Fitting a minibinder to a nucleotidyltransferase domain-containing protein

How can a small helical protein grip a surface where oily side chains lie among charged and polar ones? It must cover the greasy parts without leaving buried polar groups short of partners. That is the problem posed by this target, a nucleotidyltransferase domain-containing protein.

Target sequence: MEFWNDIAIEKSWKVLIGLRKEIDFILIGGWACYLLTHTIKSKDIDIIVDFEGLEKLRKKHPLKKTPFLKKYEALIEGISIEIYVPFYSVFAIPPEEIQKFSIQVEGFRIPEPEILLILKQQAELARKDSVKGQKDRVDIINLLMNSELI

Starting binder: MSRYLKIYLRLLKALIKSGNKKRLKNILEIIKSSLDYILEIIEAAKNEKALRVFEKIDELVSKFEDVFPIDDEDEFKKKAEEIIEEFE

Folding the sequences together gives this model.
């Protein structure tokens, strides 16, 4: 892993910790997988935030809206934050359904491992032959190899 | 019944109730597309509990494939709910 990659990962974690103090959210994506497996850390942050949390973020950070994907993006200290909203965002499993299937891990609310696995399967299928797709595949393997989760 | 299968069934029941057959089909296709290599991974890890769970998930997906051609939405929902009950 390159030196600059490690810096981005450290910054991403610090931004994530800061967000946890600021709003309530469900953490998904690579950081959620890391919390369950402690294998691969993430540079990006992916979260599900209700409208109350979205308004709190909007007051402190510029949000870019992606209308055709019905999601928001923030850039905080150079870290990309993908924001999905229940009853609004387009996602394979509706975010409002994911809300019903969450647990607490290390102070973060994340999807049940079973739900997270489906989300990673979708991501891997969409990105199959890319570096991100290969990372998704490793995350899937790591989730499955953790017998405590299954 | 394993926790993993319980969560899957709860998700599928919620999706059936929502009435979005296309979304339900897409999610099951996502699950199916990776099943072969997931079963290989679980078998290599010698996790017999996980193996039994994912073999049941494979059976579940196969049963849904039999009912997805049904065009009538009420008949589809009835058949889909019967599949869920079989695994509960």
């Amino acid at each position: 892993m390159e030196f600059w990659n490690d810096i981005a990962i450290e910054k991403s974690w610090k931004v994530l910790i800061g967000l946890r103090k600021e709003i309530d959210f469900i953490l998904i994506g690579g950081w959620a997988c890391y919390l369950l497996t402690h294998t691969i850390k993430s540079k990006d942050i992916d979260i599900i935030v209700d409208f109350e949390g979205l308004e709190k973020l909007r007051k402190k950070h510029p949000l870019k809206k992606t209308p055709f994907l019905k999601k928001y993006e923030a850039l905080i200290e150079g870290i990309s934050i993908e924001i999905y909203v229940p009853f609004y965002s387009v996602f394979a499993i509706p975010p409002e359904e994911i809300q019903k299937f969450s647990i607490q891990v290390e102070g973060f609310r994340i999807p049940e491992p079973e739900i997270l696995l489906i989300l990673k399967q979708q991501a891997e299928l969409a990105r199959k032959d890319s570096v991100k797709g290969q990372k998704d595949r490793v995350d899937i393997i790591n989730l499955l190899m953790n017998s405590e989760l299954i | 019944m394993s926790r993993y299968l319980k969560i899957y069934l709860r998700l599928l029941k919620a999706l059936i109730k929502s009435g979005n057959k296309k979304r339900l089909k897409n999610i099951l296709e996502i699950i199916k597309s990776s099943l072969d290599y997931i079963l290989e991974i679980i078998e290599a890890a010698k996790n017999e509990k996980a193996l039994r769970v994912f073999e049941k998930i494979d059976e579940l997906v196969s049963k849904f494939e039999d009912v997805f051609p049904i065009d009538d939405e009420d008949e589809f929902k009835k058949k889909a709910e019967e599949i869920i009950e079989e695994f509960e």

Every structure and binding outcome here is a computer prediction, not a measurement. Each round mutates the incumbent, the best binder so far, and is judged against it. The binder has 88 residues, and all higher residue numbers belong to the target.

Are A14N and I30H likely to make the binder stickier? Binder A14 grazes target E97, while I30 rests on Q121, Q122 and L125. No, likely less sticky, so the starting design stays. N14 hydrogen-bonds to E97, but H30 meets only A92 and Q122. The new bond may not repay the lost nonpolar cover.

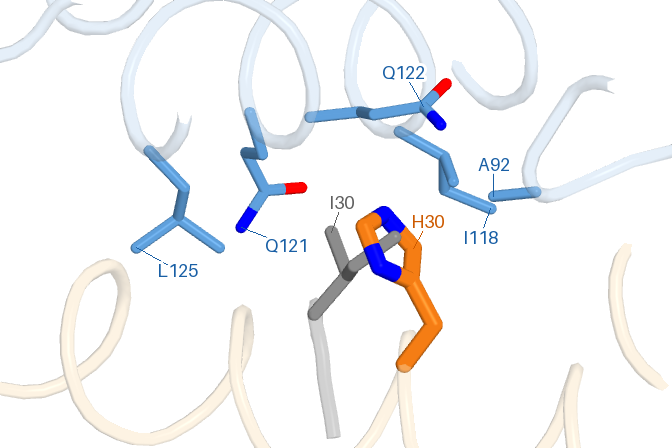
I30H near target A92, I118, Q121, Q122 and L125, with the old side chain gray, the new one orange and target residues blue. In every panel, a dashed line is a polar contact in that particular model; only those that persist from model to model count as bonds in the text.

Is the variant with I7M and I41T an upgrade or a downgrade? In the first helix, I7 touches target F101, E112, E114 and I115; in the second, I41 touches I141 and L144. A predicted downgrade, and it is dropped. M7 misses I115 and T41 misses L144, so each plausibly gives up hydrophobic burial.

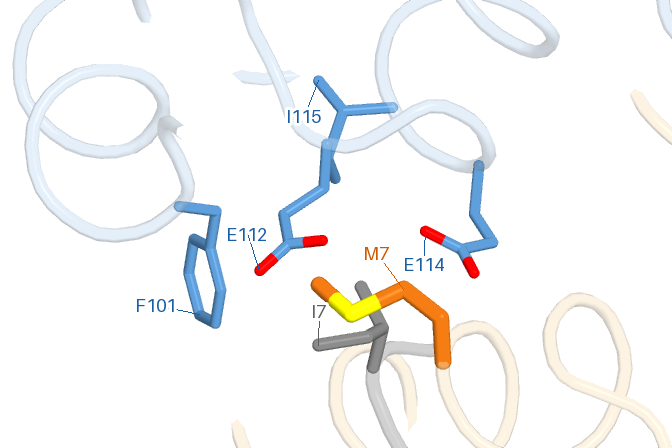
I7M beside target F101, E112, E114 and I115.

Does the binder attach better after S2A and Y37W? S2 has no lasting target contact, and Y37 leans on target I140. Yes, it is predicted to attach far better, and this becomes the incumbent. A2 remains out of contact, while W37 spans R137, I140 and I141. The broad indole ring is the likelier cause, though it is not tested alone.

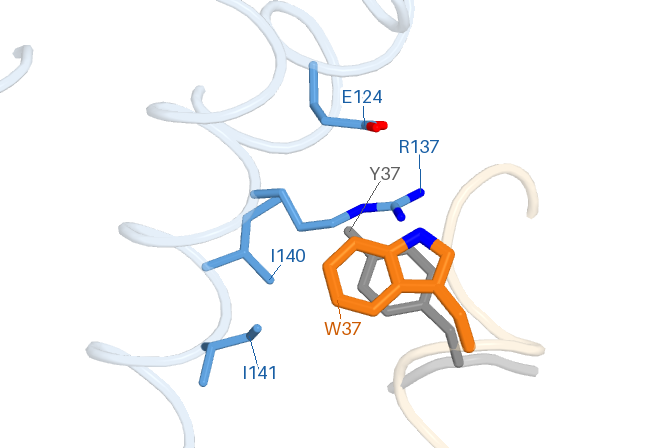
Y37W beside target E124, R137, I140 and I141.

What do L11I and I30S do to binding? L11 sits against target I93, F101 and I115, and I30 now against Q121 and Q122. They greatly impair predicted binding and are discarded. I11 loses F101, and although S30 adds L125, nearby binder I27 lets go of A92 and I93. Altered branching and a small polar serine may both loosen the fit.

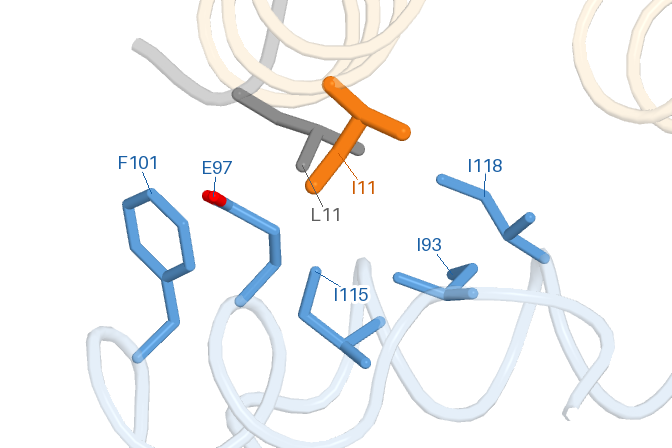
L11I among target I93, E97, F101, I115 and I118.

What is the binding consequence of R10Y with W37R? R10 lies on target F101, and W37 on R137, I140 and I141. Sharply reduced binding is predicted, so the incumbent holds. The variant has no reliable docked position from which to read contacts. Placing arginine near target R137 could bring repulsion, but that is conjecture.

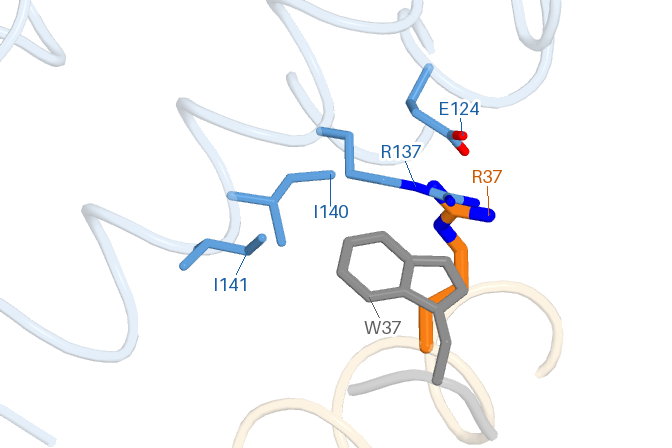
W37R, with the variant laid onto the earlier design's pose, near target E124, R137, I140 and I141.

Are L15K and I41V likely to make the binder stickier? L15 only brushes target E97, and I41 rests on I141. No, likely much less sticky, and neither is kept. K15 finds no stable partner, despite the nearby acid, while V41 touches I141 and M145. Some first-helix contacts also shift, but these changes do not readily explain so large a drop.

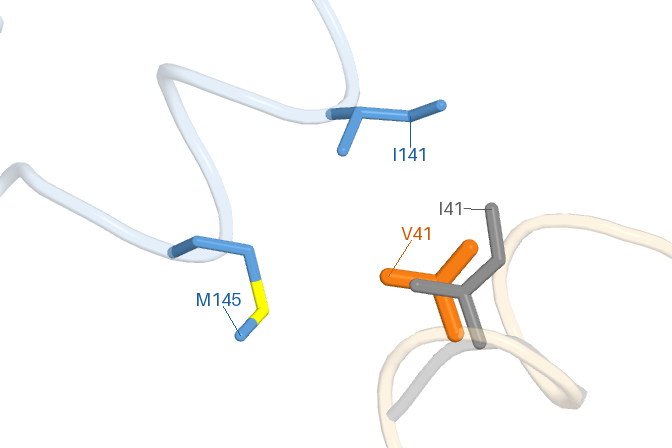
I41V beside target I141 and M145.

Is the R10I and W37F variant an upgrade or a downgrade? R10 contacts target F101, while W37 covers R137, I140 and I141. A downgrade in the prediction, leaving the incumbent in place. Both replacements keep those partners, but binder L11 loses I115 and I38 loses I140. Phenylalanine may cover the same patch less fully than tryptophan.

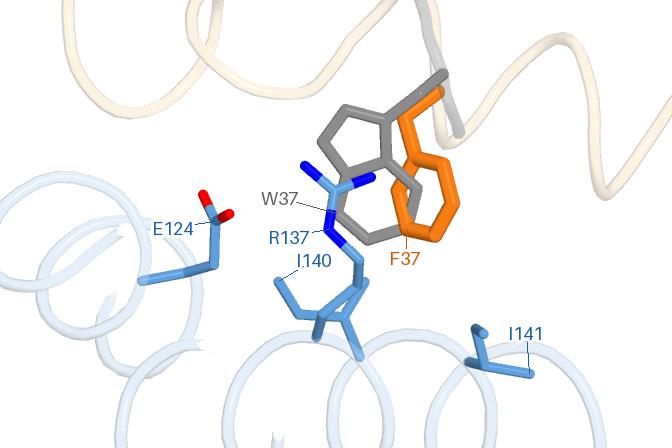
W37F beside target E124, R137, I140 and I141.

Does the binder attach better after A14M and N26W? A14 scarcely reaches target E97, and N26 has no regular partner. Yes, it is expected to attach better, and both mutations carry forward. M14 lies against E97 and F101, W26 covers the loop of V90, F91 and A92, and binder R10 gains a hydrogen bond to the K100 backbone. Either larger side chain could help by burying unused surface.

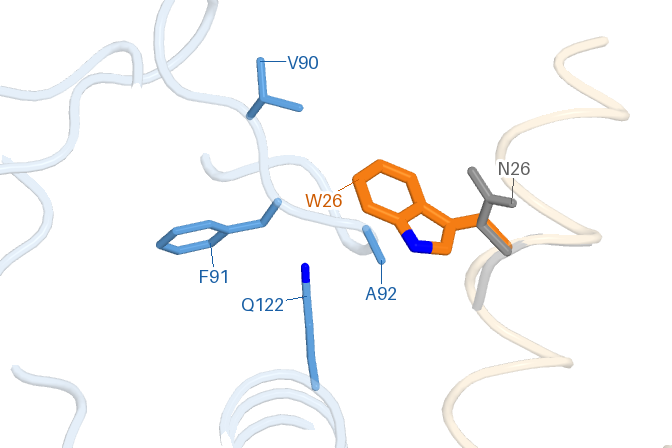
N26W beside target V90, F91, A92 and Q122.

What do I31W and I38S do to binding? I31 touches target I118 and makes a backbone hydrogen bond with Q121; I38 contacts I140 and L144. They severely impair modelled binding and are set aside. W31 keeps I118 but loses the hydrogen bond, and S38 only skims I141 and L144. Crowding at one position and a gap at the other are plausible causes.

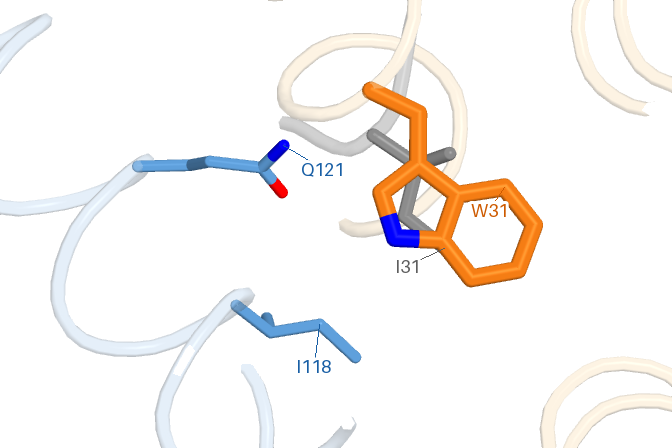
I31W beside target I118 and Q121.

What is the binding consequence of R23K with W37M? R23 hydrogen-bonds to the backbone of target F91 and A92 and rests on P94; W37 covers R137, I140 and I141. Greatly reduced binding is computed, so the incumbent stays. M37 keeps those neighbours, but K23 hardly reaches F91 and the binder shifts position. Lysine probably cannot reproduce arginine's spread of hydrogen bonds, and methionine lacks the indole's flat face.

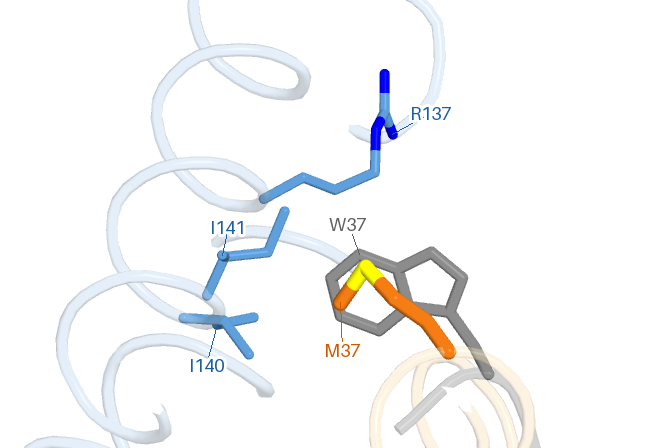
W37M beside target R137, I140 and I141.

Are L11Y and S34T likely to make the binder stickier? L11 nestles against target I93, F101 and I115, while S34 touches Q121. No, likely less sticky, and the pair is dropped. T34 gains a hydrogen bond to Q121 and contact with L125, but Y11 trades I115 for E97, and binder I7 also loses I115. Tyrosine may be too bulky for this hollow.

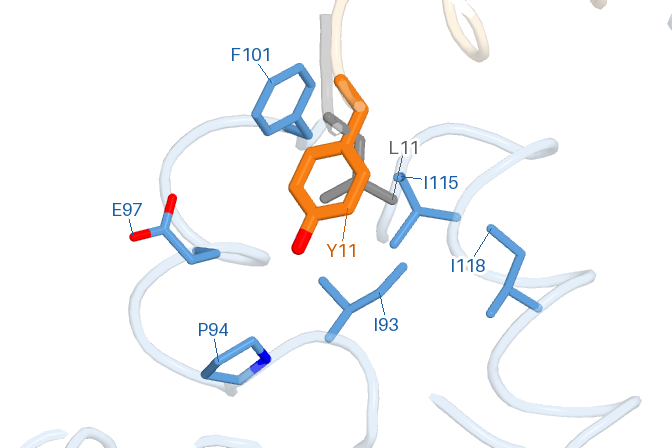
L11Y among target I93, P94, E97, F101, I115 and I118.

Is the L11M and A45S variant an upgrade or a downgrade? L11 contacts target I93, F101 and I115, and A45 meets M145. A large predicted downgrade, so neither is retained. M11 keeps its partners and adds I118, while S45 still meets M145, so the contacts leave the result unexplained. Methionine's flexibility or serine's weaker helix preference might contribute.

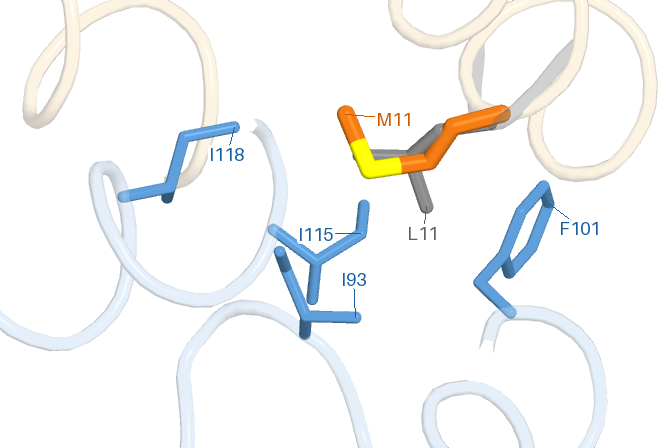
L11M among target I93, F101, I115 and I118.

Does the binder attach better after I7M and I30T? I7 now touches target E112, E114 and I115, and I30 touches Q121 and Q122. No, it is predicted to attach far less well, and the incumbent stands. M7 reaches F101 but again misses I115, T30 keeps its neighbours, and binder R10 loses its bond to K100. Isoleucine may suit both positions, though neither mutation is tested alone.

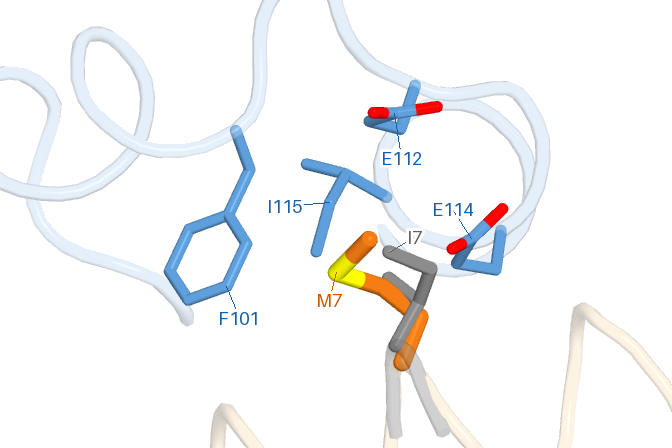
I7M with target F101, E112, E114 and I115.

What do L15F and N47H do to binding? Neither L15, in the first helix, nor N47, in a loop, holds a lasting target contact in the incumbent. They enhance predicted binding, and both are kept. F15 settles against target P94 and E97, while H47 lightly brushes L144 and M145. Aromatic rings often pack well on proline, which may explain the gain, though H47 could share in it.

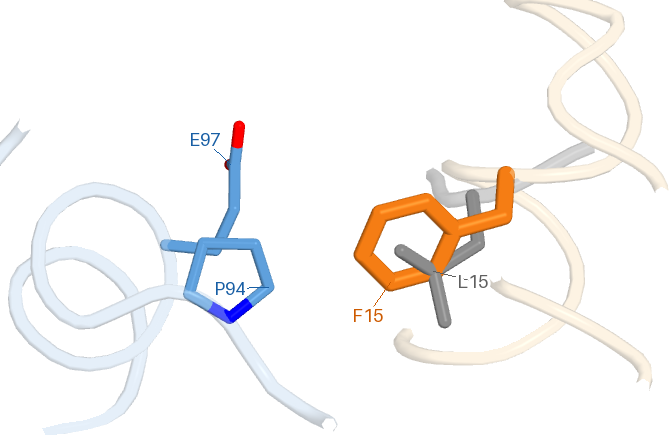
L15F beside target P94 and E97.

What is the binding consequence of Y4F with I27L? Y4 touches target E114, L149 and I150, and I27 touches A92 and I93. Reduced binding is predicted, and both are discarded. F4 exchanges L149 for L117, and L27 exchanges A92 for I118. These conservative swaps may draw the side chains away from target loops they fitted well.

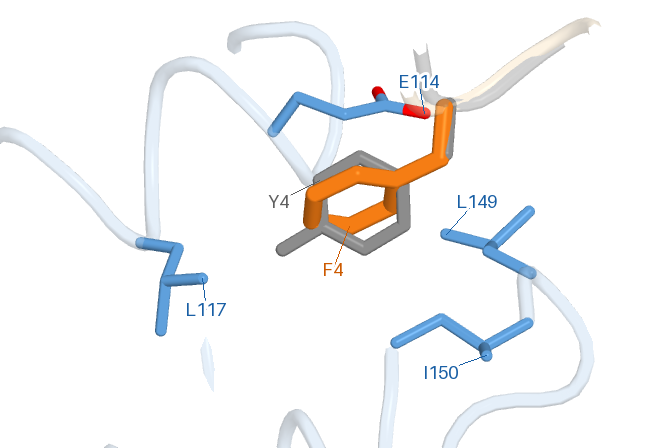
Y4F among target E114, L117, L149 and I150.

Are R3K and W26Q likely to make the binder stickier? R3 forms salt bridges with target E112 and E114, and W26 covers V90, F91 and A92. No, likely far less sticky, so the incumbent remains. K3 merely grazes E114, and Q26 makes no dependable contact. Losing both the charge pairs and the aromatic cover probably accounts for the fall.

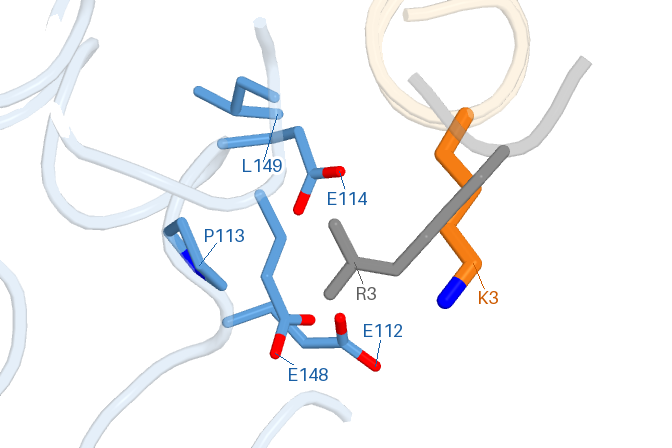
R3K near target E112, P113, E114, E148 and L149.

Which design comes out best? It carries S2A, A14M, L15F, N26W, Y37W and N47H. It is predicted to bind far better than the start, with a confidently modelled interface.

Final binder: MARYLKIYLRLLKMFIKSGNKKRLKWILEIIKSSLDWILEIIEAAKHEKALRVFEKIDELVSKFEDVFPIDDEDEFKKKAEEIIEEFE

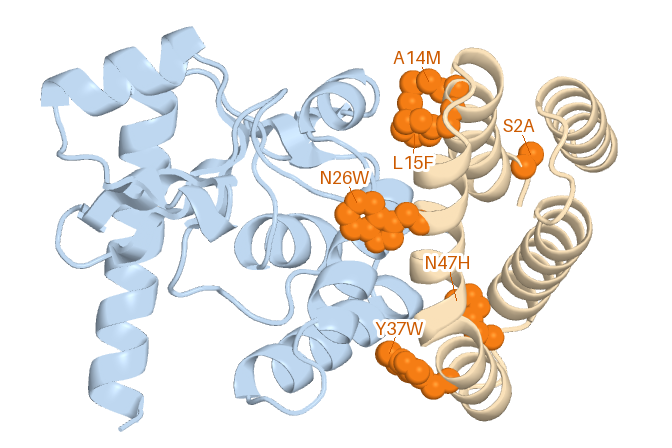
The whole final complex, with the target pale blue, the binder pale orange and side chains that differ from the start as orange spheres.

What does this target want from a binder? Since mutations come in pairs, single-position preferences are inferences. The predictions favor large, mostly nonpolar side chains around the edges: binder W37 over target R137, I140 and I141, W26 over V90 to A92, M14 by F101, and F15 against P94.

Between these, they favor keeping the aliphatic shapes of binder I7 and L11 around target I115, I27 by I93, I30 by Q122, I31 on I118, and I38 and I41 along the I140 to L144 stretch. They also favor Y4 by target L149 and I150, and arginines at binder positions 3, 10 and 23, paired respectively with the target's E112 and E114, its K100 backbone and its F91 backbone.

The predictions argue against small polar residues on oily patches, extra bulk at binder positions 11 and 31, and lysine in place of those arginines. A new hydrogen bond or a longer list of neighbours is no assurance of better predicted binding.